# Substitutions in a helical minibinder against FliJ

The target is the flagellar protein FliJ from Olsenella profusa. The site is a long, mostly helical surface that includes a short loop and mixes hydrophobic and charged side chains.

Target sequence: MEPADEGSRVYDAFAAEARRRIIQSEDREQELVRRRGVVEDFLVKLEYEQRRSAMLREQMMAELGPYCPRSIYALEDEARVHAMRALDSAANASSALEAARKREAAHRDDLYEELYRQQRVEWARREDERRSSWGTSAGL

Starting binder, 78 residues: MRRRRRRRRRRRRKRRAARRIGRYFDILMSWFRDLLEEAEGVFDSDPDLREAARALEEFLDFLVSEMEEWAEEAERLR

Predicted complex (target, then binder):
Amino acid sequence: MEPADEGSRVYDAFAAEARRRIIQSEDREQELVRRRGVVEDFLVKLEYEQRRSAMLREQMMAELGPYCPRSIYALEDEARVHAMRALDSAANASSALEAARKREAAHRDDLYEELYRQQRVEWARREDERRSSWGTSAGL
Amino acid sequence: MRRRRRRRRRRRRKRRAARRIGRYFDILMSWFRDLLEEAEGVFDSDPDLREAARALEEFLDFLVSEMEEWAEEAERLR
């Protein structure tokens, strides 16, 4: 059990864990991006279908003309409110997923900064031990 | 003669409108069903999309109610 081997094992364990967490962070960010893409596609589809549906309902009301009950217009107004709520909910989900992506990227940047800091500390420690080891041998 | 012809035209227009309501209802239901199926994978992992899906279901429910009132009116015209 040598001091240099012990310090190297501690650093290697730290570095392996840090790299694993970086990979996990990359995986989580990729999933957030994928999920946001699905939400954005849903928004586009919902806007399109809401407009298309509204136009079709207007055509139906015009075709019925004097036979169109007044209650149909009230249902149409309510249908627009529900469509708007769905659009707002999807837009809020998209914003939340982007915010979560940004937080994950920032977390990964912190992991990289700590890993690089510890790499410099370990490199400096190994250089000091190399110099001390060489000097000790030469001093004999 | 003129009066009879006008009444026959009105009846034909009413029947045509009633049949079109049925076709429009089928189209609207198909569009809504397709939209929900497209979003189902997203619903499993995002509570905000569950709220949007619920709002879409309420939207369809109002459309169904609207179509039922139109169908009842078409029945009165026969």
């Amino acid at each position: 059990m040598e001091p240099a081997d012990e310090g190297s094992r501690v650093y290697d364990a730290f570095a392996a864990e840090a790299r694993r967490r970086i990979i996990q962070s990359e995986d989580r960010e990729q999933e957030l991006v994928r999920r946001r893409g699905v939400v954005e596609d849903f928004l586009v589809k919902l806007e399109y279908e809401q407009r298309r549906s509204a136009m079709l309902r207007e055509q139906m009301m015009a075709e019925l003309g004097p036979y169109c009950p007044r209650s149909i217009y009230a249902l149409e107004d309510e249908a627009r409110v529900h469509a708007m709520r769905a659009l707002d909910s999807a837009a809020n989900a998209s914003s939340a997923l982007e915010a979560a992506r940004k937080r994950e990227a920032a977390h990964r940047d912190d992991l990289y900064e700590e890993l690089y800091r510890q790499q410099r500390v370990e490199w400096a420690r190994r250089e000091d031990e190399r110099r001390s080891s060489w000097g000790t041998s030469a001093g004999l | 003669m003129r009066r009879r012809r006008r009444r026959r035209r009105r009846r034909r227009r009413k029947r045509r409108a009633a049949r079109r309501i049925g076709r429009y209802f089928d189209i609207l239901m198909s569009w809504f069903r397709d939209l929900l199926e497209e979003a189902e994978g997203v619903f499993d992992s995002d509570p905000d999309l569950r709220e949007a899906a619920r709002a879409l279901e309420e939207f369809l429910d109002f459309l169904v109610s609207e179509m039922e009132e139109w169908a009842e009116e078409a029945e009165r015209l026969r």

All structures here are computed, as is every verdict on whether binding rises, falls or holds; nothing is measured. Each mutant is built on and compared with the parent, the best design so far. The first parent has no reliably modelled binding pose.

## E66S

E66S gives predicted parity with the parent. It removes a negative charge from the binder's second helix, but neither version docks convincingly, so there are no contacts to compare.

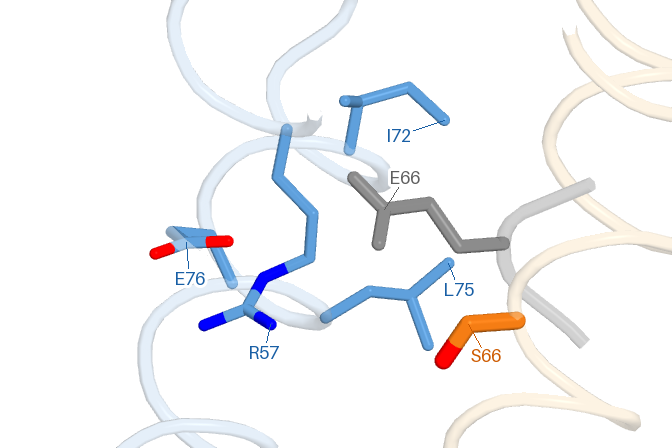
E66S near target Arg57, Ile72, Leu75 and Glu76, with the old side chain gray, the new one orange and target residues blue. The close-ups each come from a single predicted structure, whose polar contacts are dashed; the text follows the consensus of the predictions, so the two can differ.

## A52W

Next to the parent, the A52W mutant is predicted to bind worse. A methyl group in the second helix becomes a bulky indole. Crowding is plausible, though the pose remains too uncertain to show it.

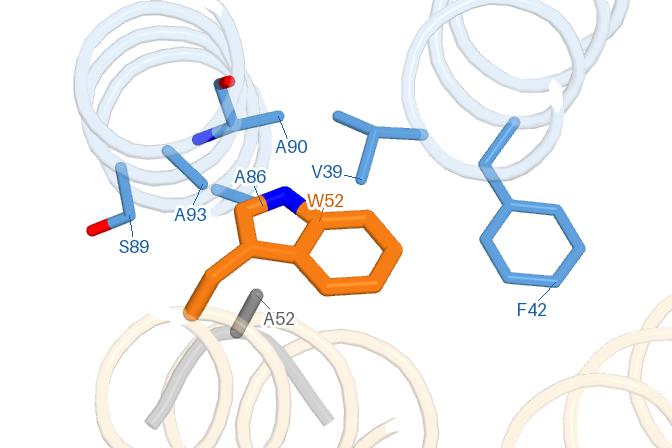
A52W near target Phe42, Ser89 and Ala90, with the old binder laid onto the new pose.

## E69D

Here's what E69D does: it leaves predicted affinity about unchanged. This second-helix side chain keeps its charge and loses a methylene, and no dependable pose emerges.

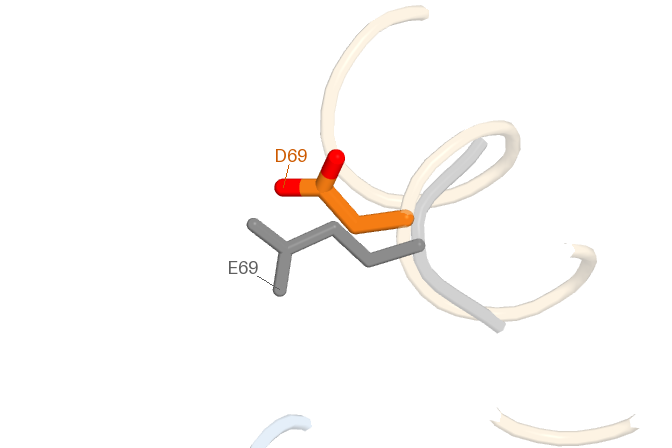
E69D, with the old binder laid onto the new pose and no target residue close enough to draw.

## K14N

With K14N, the model shows no net effect on binding. Replacing a lysine in the arginine-rich first helix with a neutral amide leaves the docking unresolved.

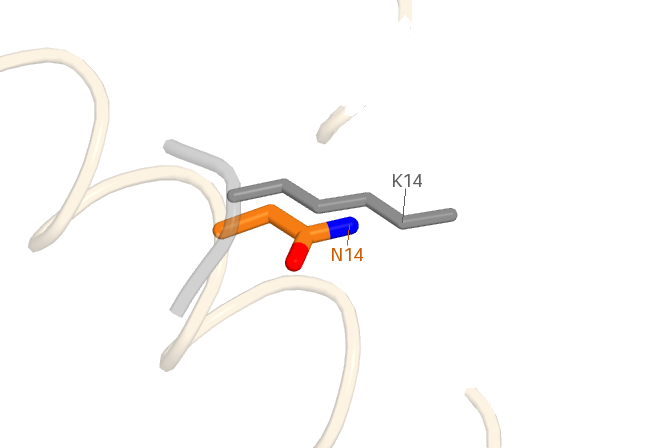
K14N, with the old binder laid onto the new pose and no target residue within drawing range.

## A52K

The binder bearing A52K underperforms the parent in the prediction. Without a trustworthy pose I can only infer a cause, but lysine and tryptophan differ chemically and both outsize alanine, which points to size.

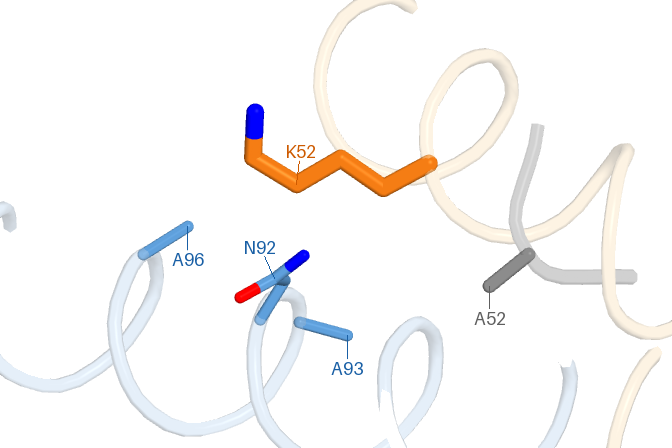
A52K near target Asn92, Ala93 and Ala96, with the old binder laid onto the new pose.

## D46R

With D46R, predicted binding goes up. A credible pose now appears, with Arg46, in the loop between the binder's helices, lying against target Arg35. Arginines can stack, but their charges repel, so this contact doesn't readily explain the gain. D46R is carried forward.

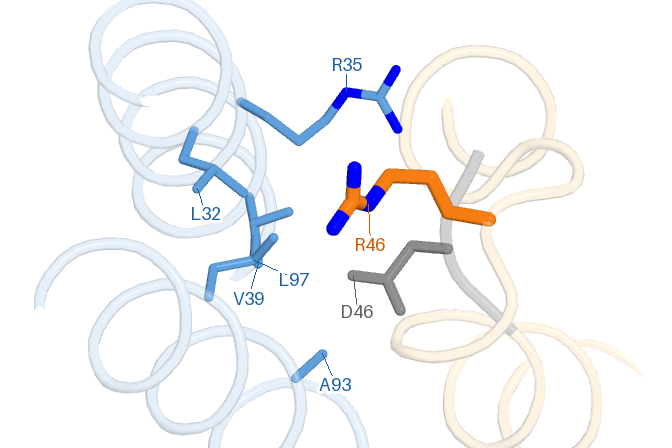
D46R near target Leu32, Arg35, Val39 and Leu97.

## F59I

F59I brings a loss of predicted affinity. The parent's Phe59, in the second helix, rests on target His82, Ala83 and Ala86; with isoleucine, the pose becomes uncertain again. Alanines leave a shallow surface that a flat ring probably covers better than a branched chain.

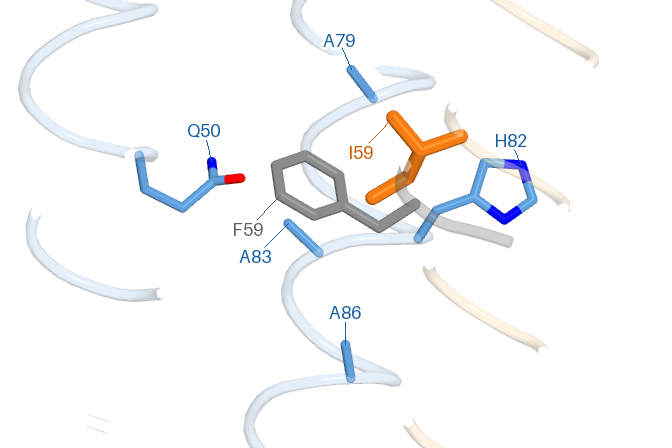
F59I near target His82, Ala83 and Ala86.

## D48E

The D48E mutant is expected to bind better than its parent. Asp48, early in the second helix, only grazes target Leu97, whereas Glu48 lies against Ala96, Leu97 and Ala100. The extra methylene likely supplies reach, and glutamate also suits helices better. D48E stays.

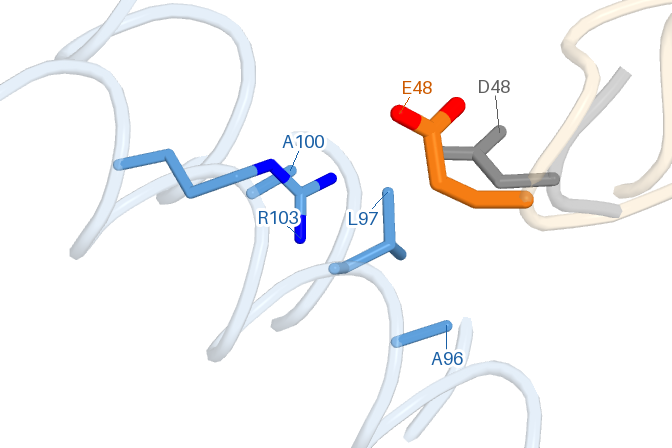
D48E near target Ala96, Leu97, Ala100 and Arg103.

## A52I

A52I lowers predicted affinity. Ala52 touches target Ser89, and Ile52 adds Phe42 and Ala90. Elsewhere, binder Leu28 loses target Leu56, Val42 loses Val39 and Lys14 loses Tyr67, while binder Arg13 and Arg20 pick up Tyr67 and Leu64, respectively. The added bulk seems to shift the whole binder.

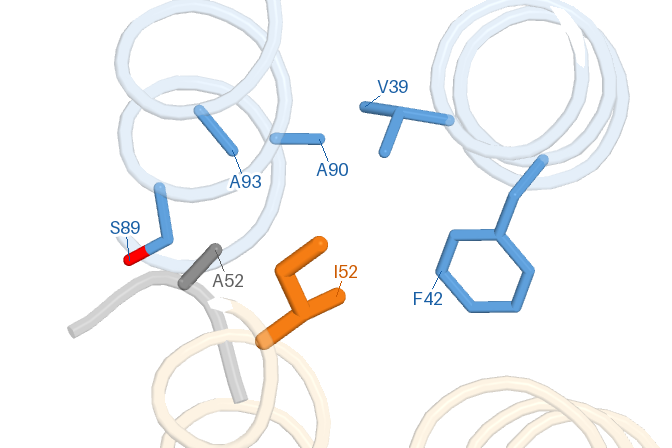
A52I near target Phe42, Ser89 and Ala90.

## R20F+Y24N+I27T

The binder is changed by R20F+Y24N+I27T, and enhanced binding is predicted. All three sit in the first helix. Arg20 forms a salt bridge with target Glu63; Phe20 gives that up but covers Gln59, Met60 and Glu63. Asn24 keeps the tyrosine's contacts with target Leu56 and Met60 but not Gln59, and Thr27 meets Leu56 as isoleucine does.

Farther off, binder Gly41 gains a backbone hydrogen bond to target Arg35, Leu28 reaches Arg57, and Glu73 replaces Leu77 against Leu64. A ring beside methionine is reasonable chemistry, but no single substitution can be credited. All three enter the parent.

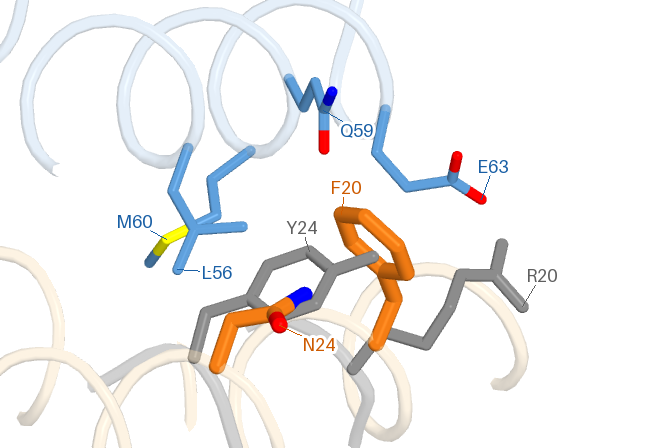
R20F and Y24N near target Leu56, Gln59, Met60 and Glu63.

## F59I

On this parent, F59I falls far behind in the prediction. Phe59 here contacts target Leu46 as well as His82, Ala83 and Ala86, and isoleucine again leaves no reliable pose. Hydrophobicity alone is apparently not enough.

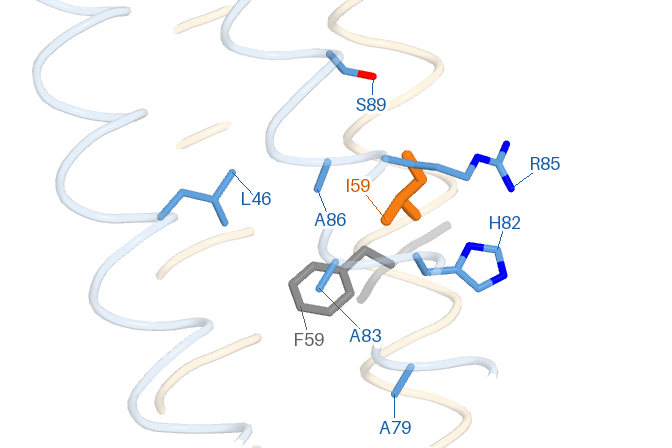
F59I near target Leu46, His82, Ala83 and Ala86.

## R76I

With R76I, predicted binding drops sharply. Arg76, near the end of the second helix, just brushes target Tyr67, and Ile76 makes no consistent target contact. So small a change in contacts doesn't explain the loss.

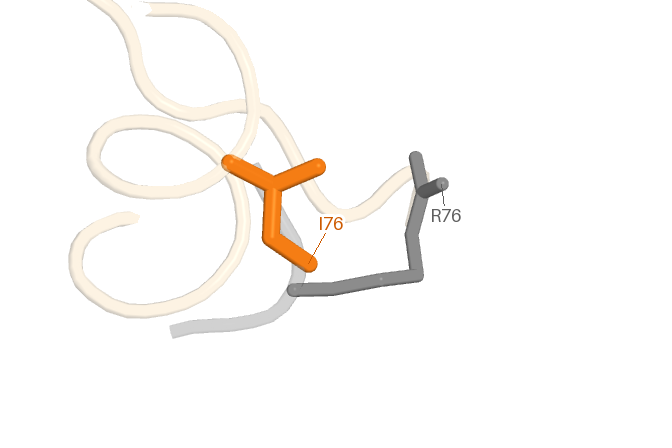
R76I, with the old binder laid onto the new pose and no target residue near enough to show.

## F25L

F25L yields a gain in predicted affinity. Phe25, in the first helix, has no lasting target contact, while Leu25 lightly touches target Met60. Binder Met67 gains target Arg57, and Glu73 loses Leu64. The direct contact is slight, so the smaller side chain may work by letting the helices settle differently. F25L is kept.

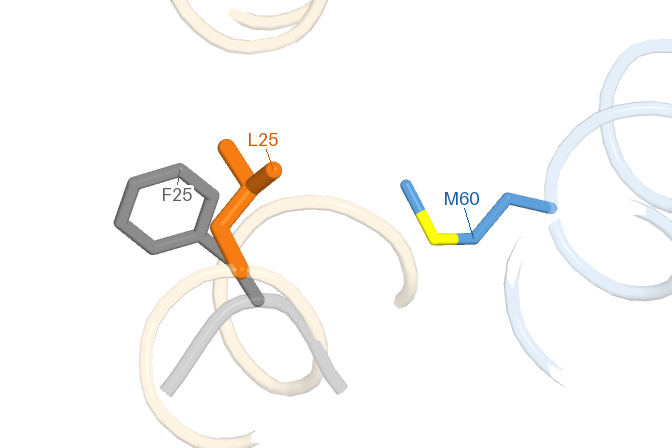
F25L near target Met60.

## A52I

Against the updated parent, the A52I mutant is predicted to bind far worse. Ile52 extends alanine's contact with target Ser89 to Val39, Phe42, Ala90 and Ala93, and binder residues 55, 58 and 59 gain contacts too. However, binder Gly41 and Val42 lose their backbone hydrogen bonds to target Arg35, and Glu38 leaves Phe42. I read this as a wedge: more local packing at the expense of the neighboring interface.

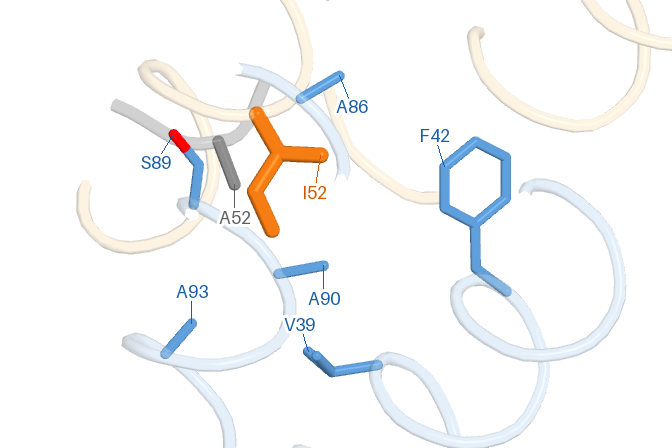
A52I near target Val39, Phe42, Ser89, Ala90 and Ala93.

## A55L

A55L keeps predicted affinity about the same. Ala55, a helical turn beyond position 52, skims target Arg85, Ala86 and Ser89. Leu55 sits against Ser89, while binder Arg13 loses target Tyr67. There seems to be room here, but little reward for filling it.

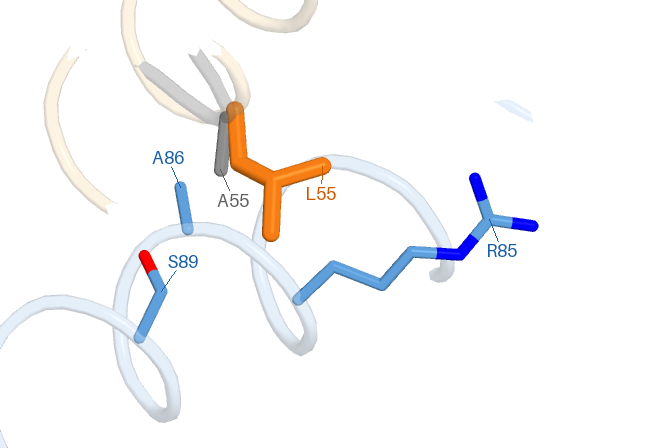
A55L near target Arg85, Ala86 and Ser89.

## F59I

When F59I is made in the parent carrying Leu25, severe impairment of binding is predicted. The ring's fit against target His82, Ala83 and Ala86 again gives way to uncertain docking. The same result across different parents suggests that this ring is an anchor.

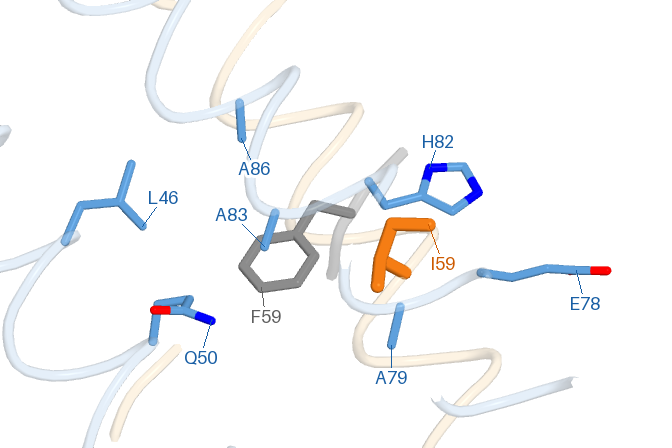
F59I near target His82, Ala83 and Ala86, with the mutant laid onto the earlier design's pose.

## L63Y

The binder bearing L63Y is modelled to perform like the parent. Leu63, in the second helix, has marginal contact with target Arg57 and Ala79, and Tyr63 with Ser53 and Arg57. Changes elsewhere may cancel out: binder Phe43 gains target Val39, for instance, while Leu56 loses Leu46. The parent is retained.

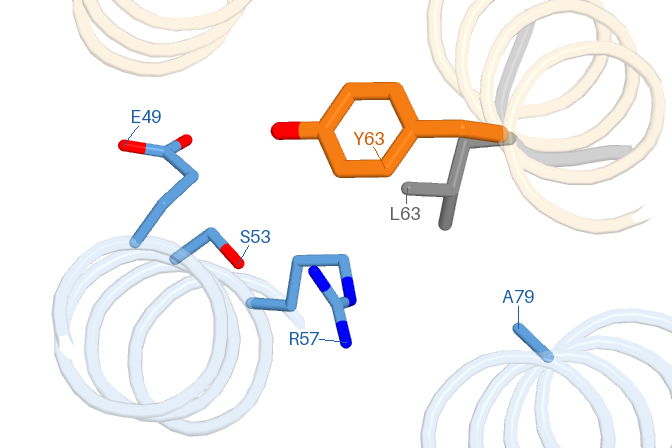
L63Y near target Ser53, Arg57 and Ala79.

## What this target wants from a binder

The best design carries R20F+Y24N+F25L+I27T+D46R+D48E. It is predicted to bind far better than the start, with a confidently modelled interface.

Final sequence: MRRRRRRRRRRRRKRRAARFIGRNLDTLMSWFRDLLEEAEGVFDSRPELREAARALEEFLDFLVSEMEEWAEEAERLR

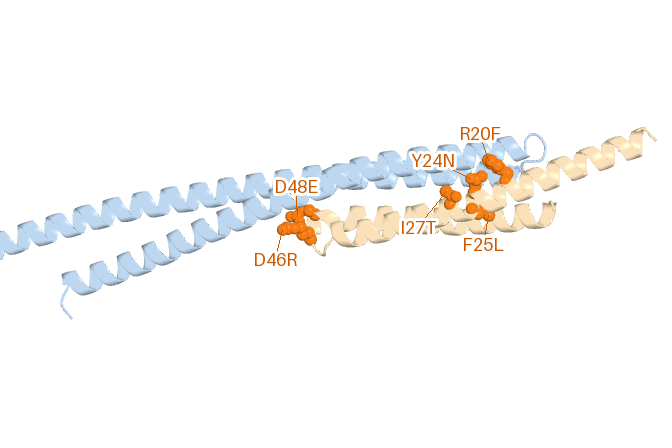
The whole final complex, with the target pale blue, the binder pale orange and side chains that differ from the start as orange spheres.

The predictions favor two helices presenting a long, largely hydrophobic face. On the binder's first helix, Phe20, Ile21, Asn24, Leu28 and Trp31 cover the target from Arg52 to Leu64, while Leu35 and Val42 meet target Phe42. On the second, Leu49 contacts target Val39 and Leu97, Phe62 lies along Leu75 to His82, and Trp70 meets Met60, Met61, Leu64 and Ile72. Polar support comes from binder Glu38 pairing with target Lys45, and from target Arg35 engaging binder Asp44 and the backbone of Gly41 and Val42. Most of these roles rest on modelled contacts alone.

The mutants give firmer guidance. The predictions favor phenylalanine at binder position 59 over the target's His82, Ala83 and Ala86, a small alanine at 52 facing Ser89, and glutamate's reach at 48. They also prefer leucine at 25 and arginine at 46 and 76, for less obvious reasons, and Phe20, Asn24 and Thr27 as a set. Positions 55 and 63 tolerate the larger residues tried. The changes they argue against are bulk at 52, even when it adds contacts, and isoleucine at 59 or 76.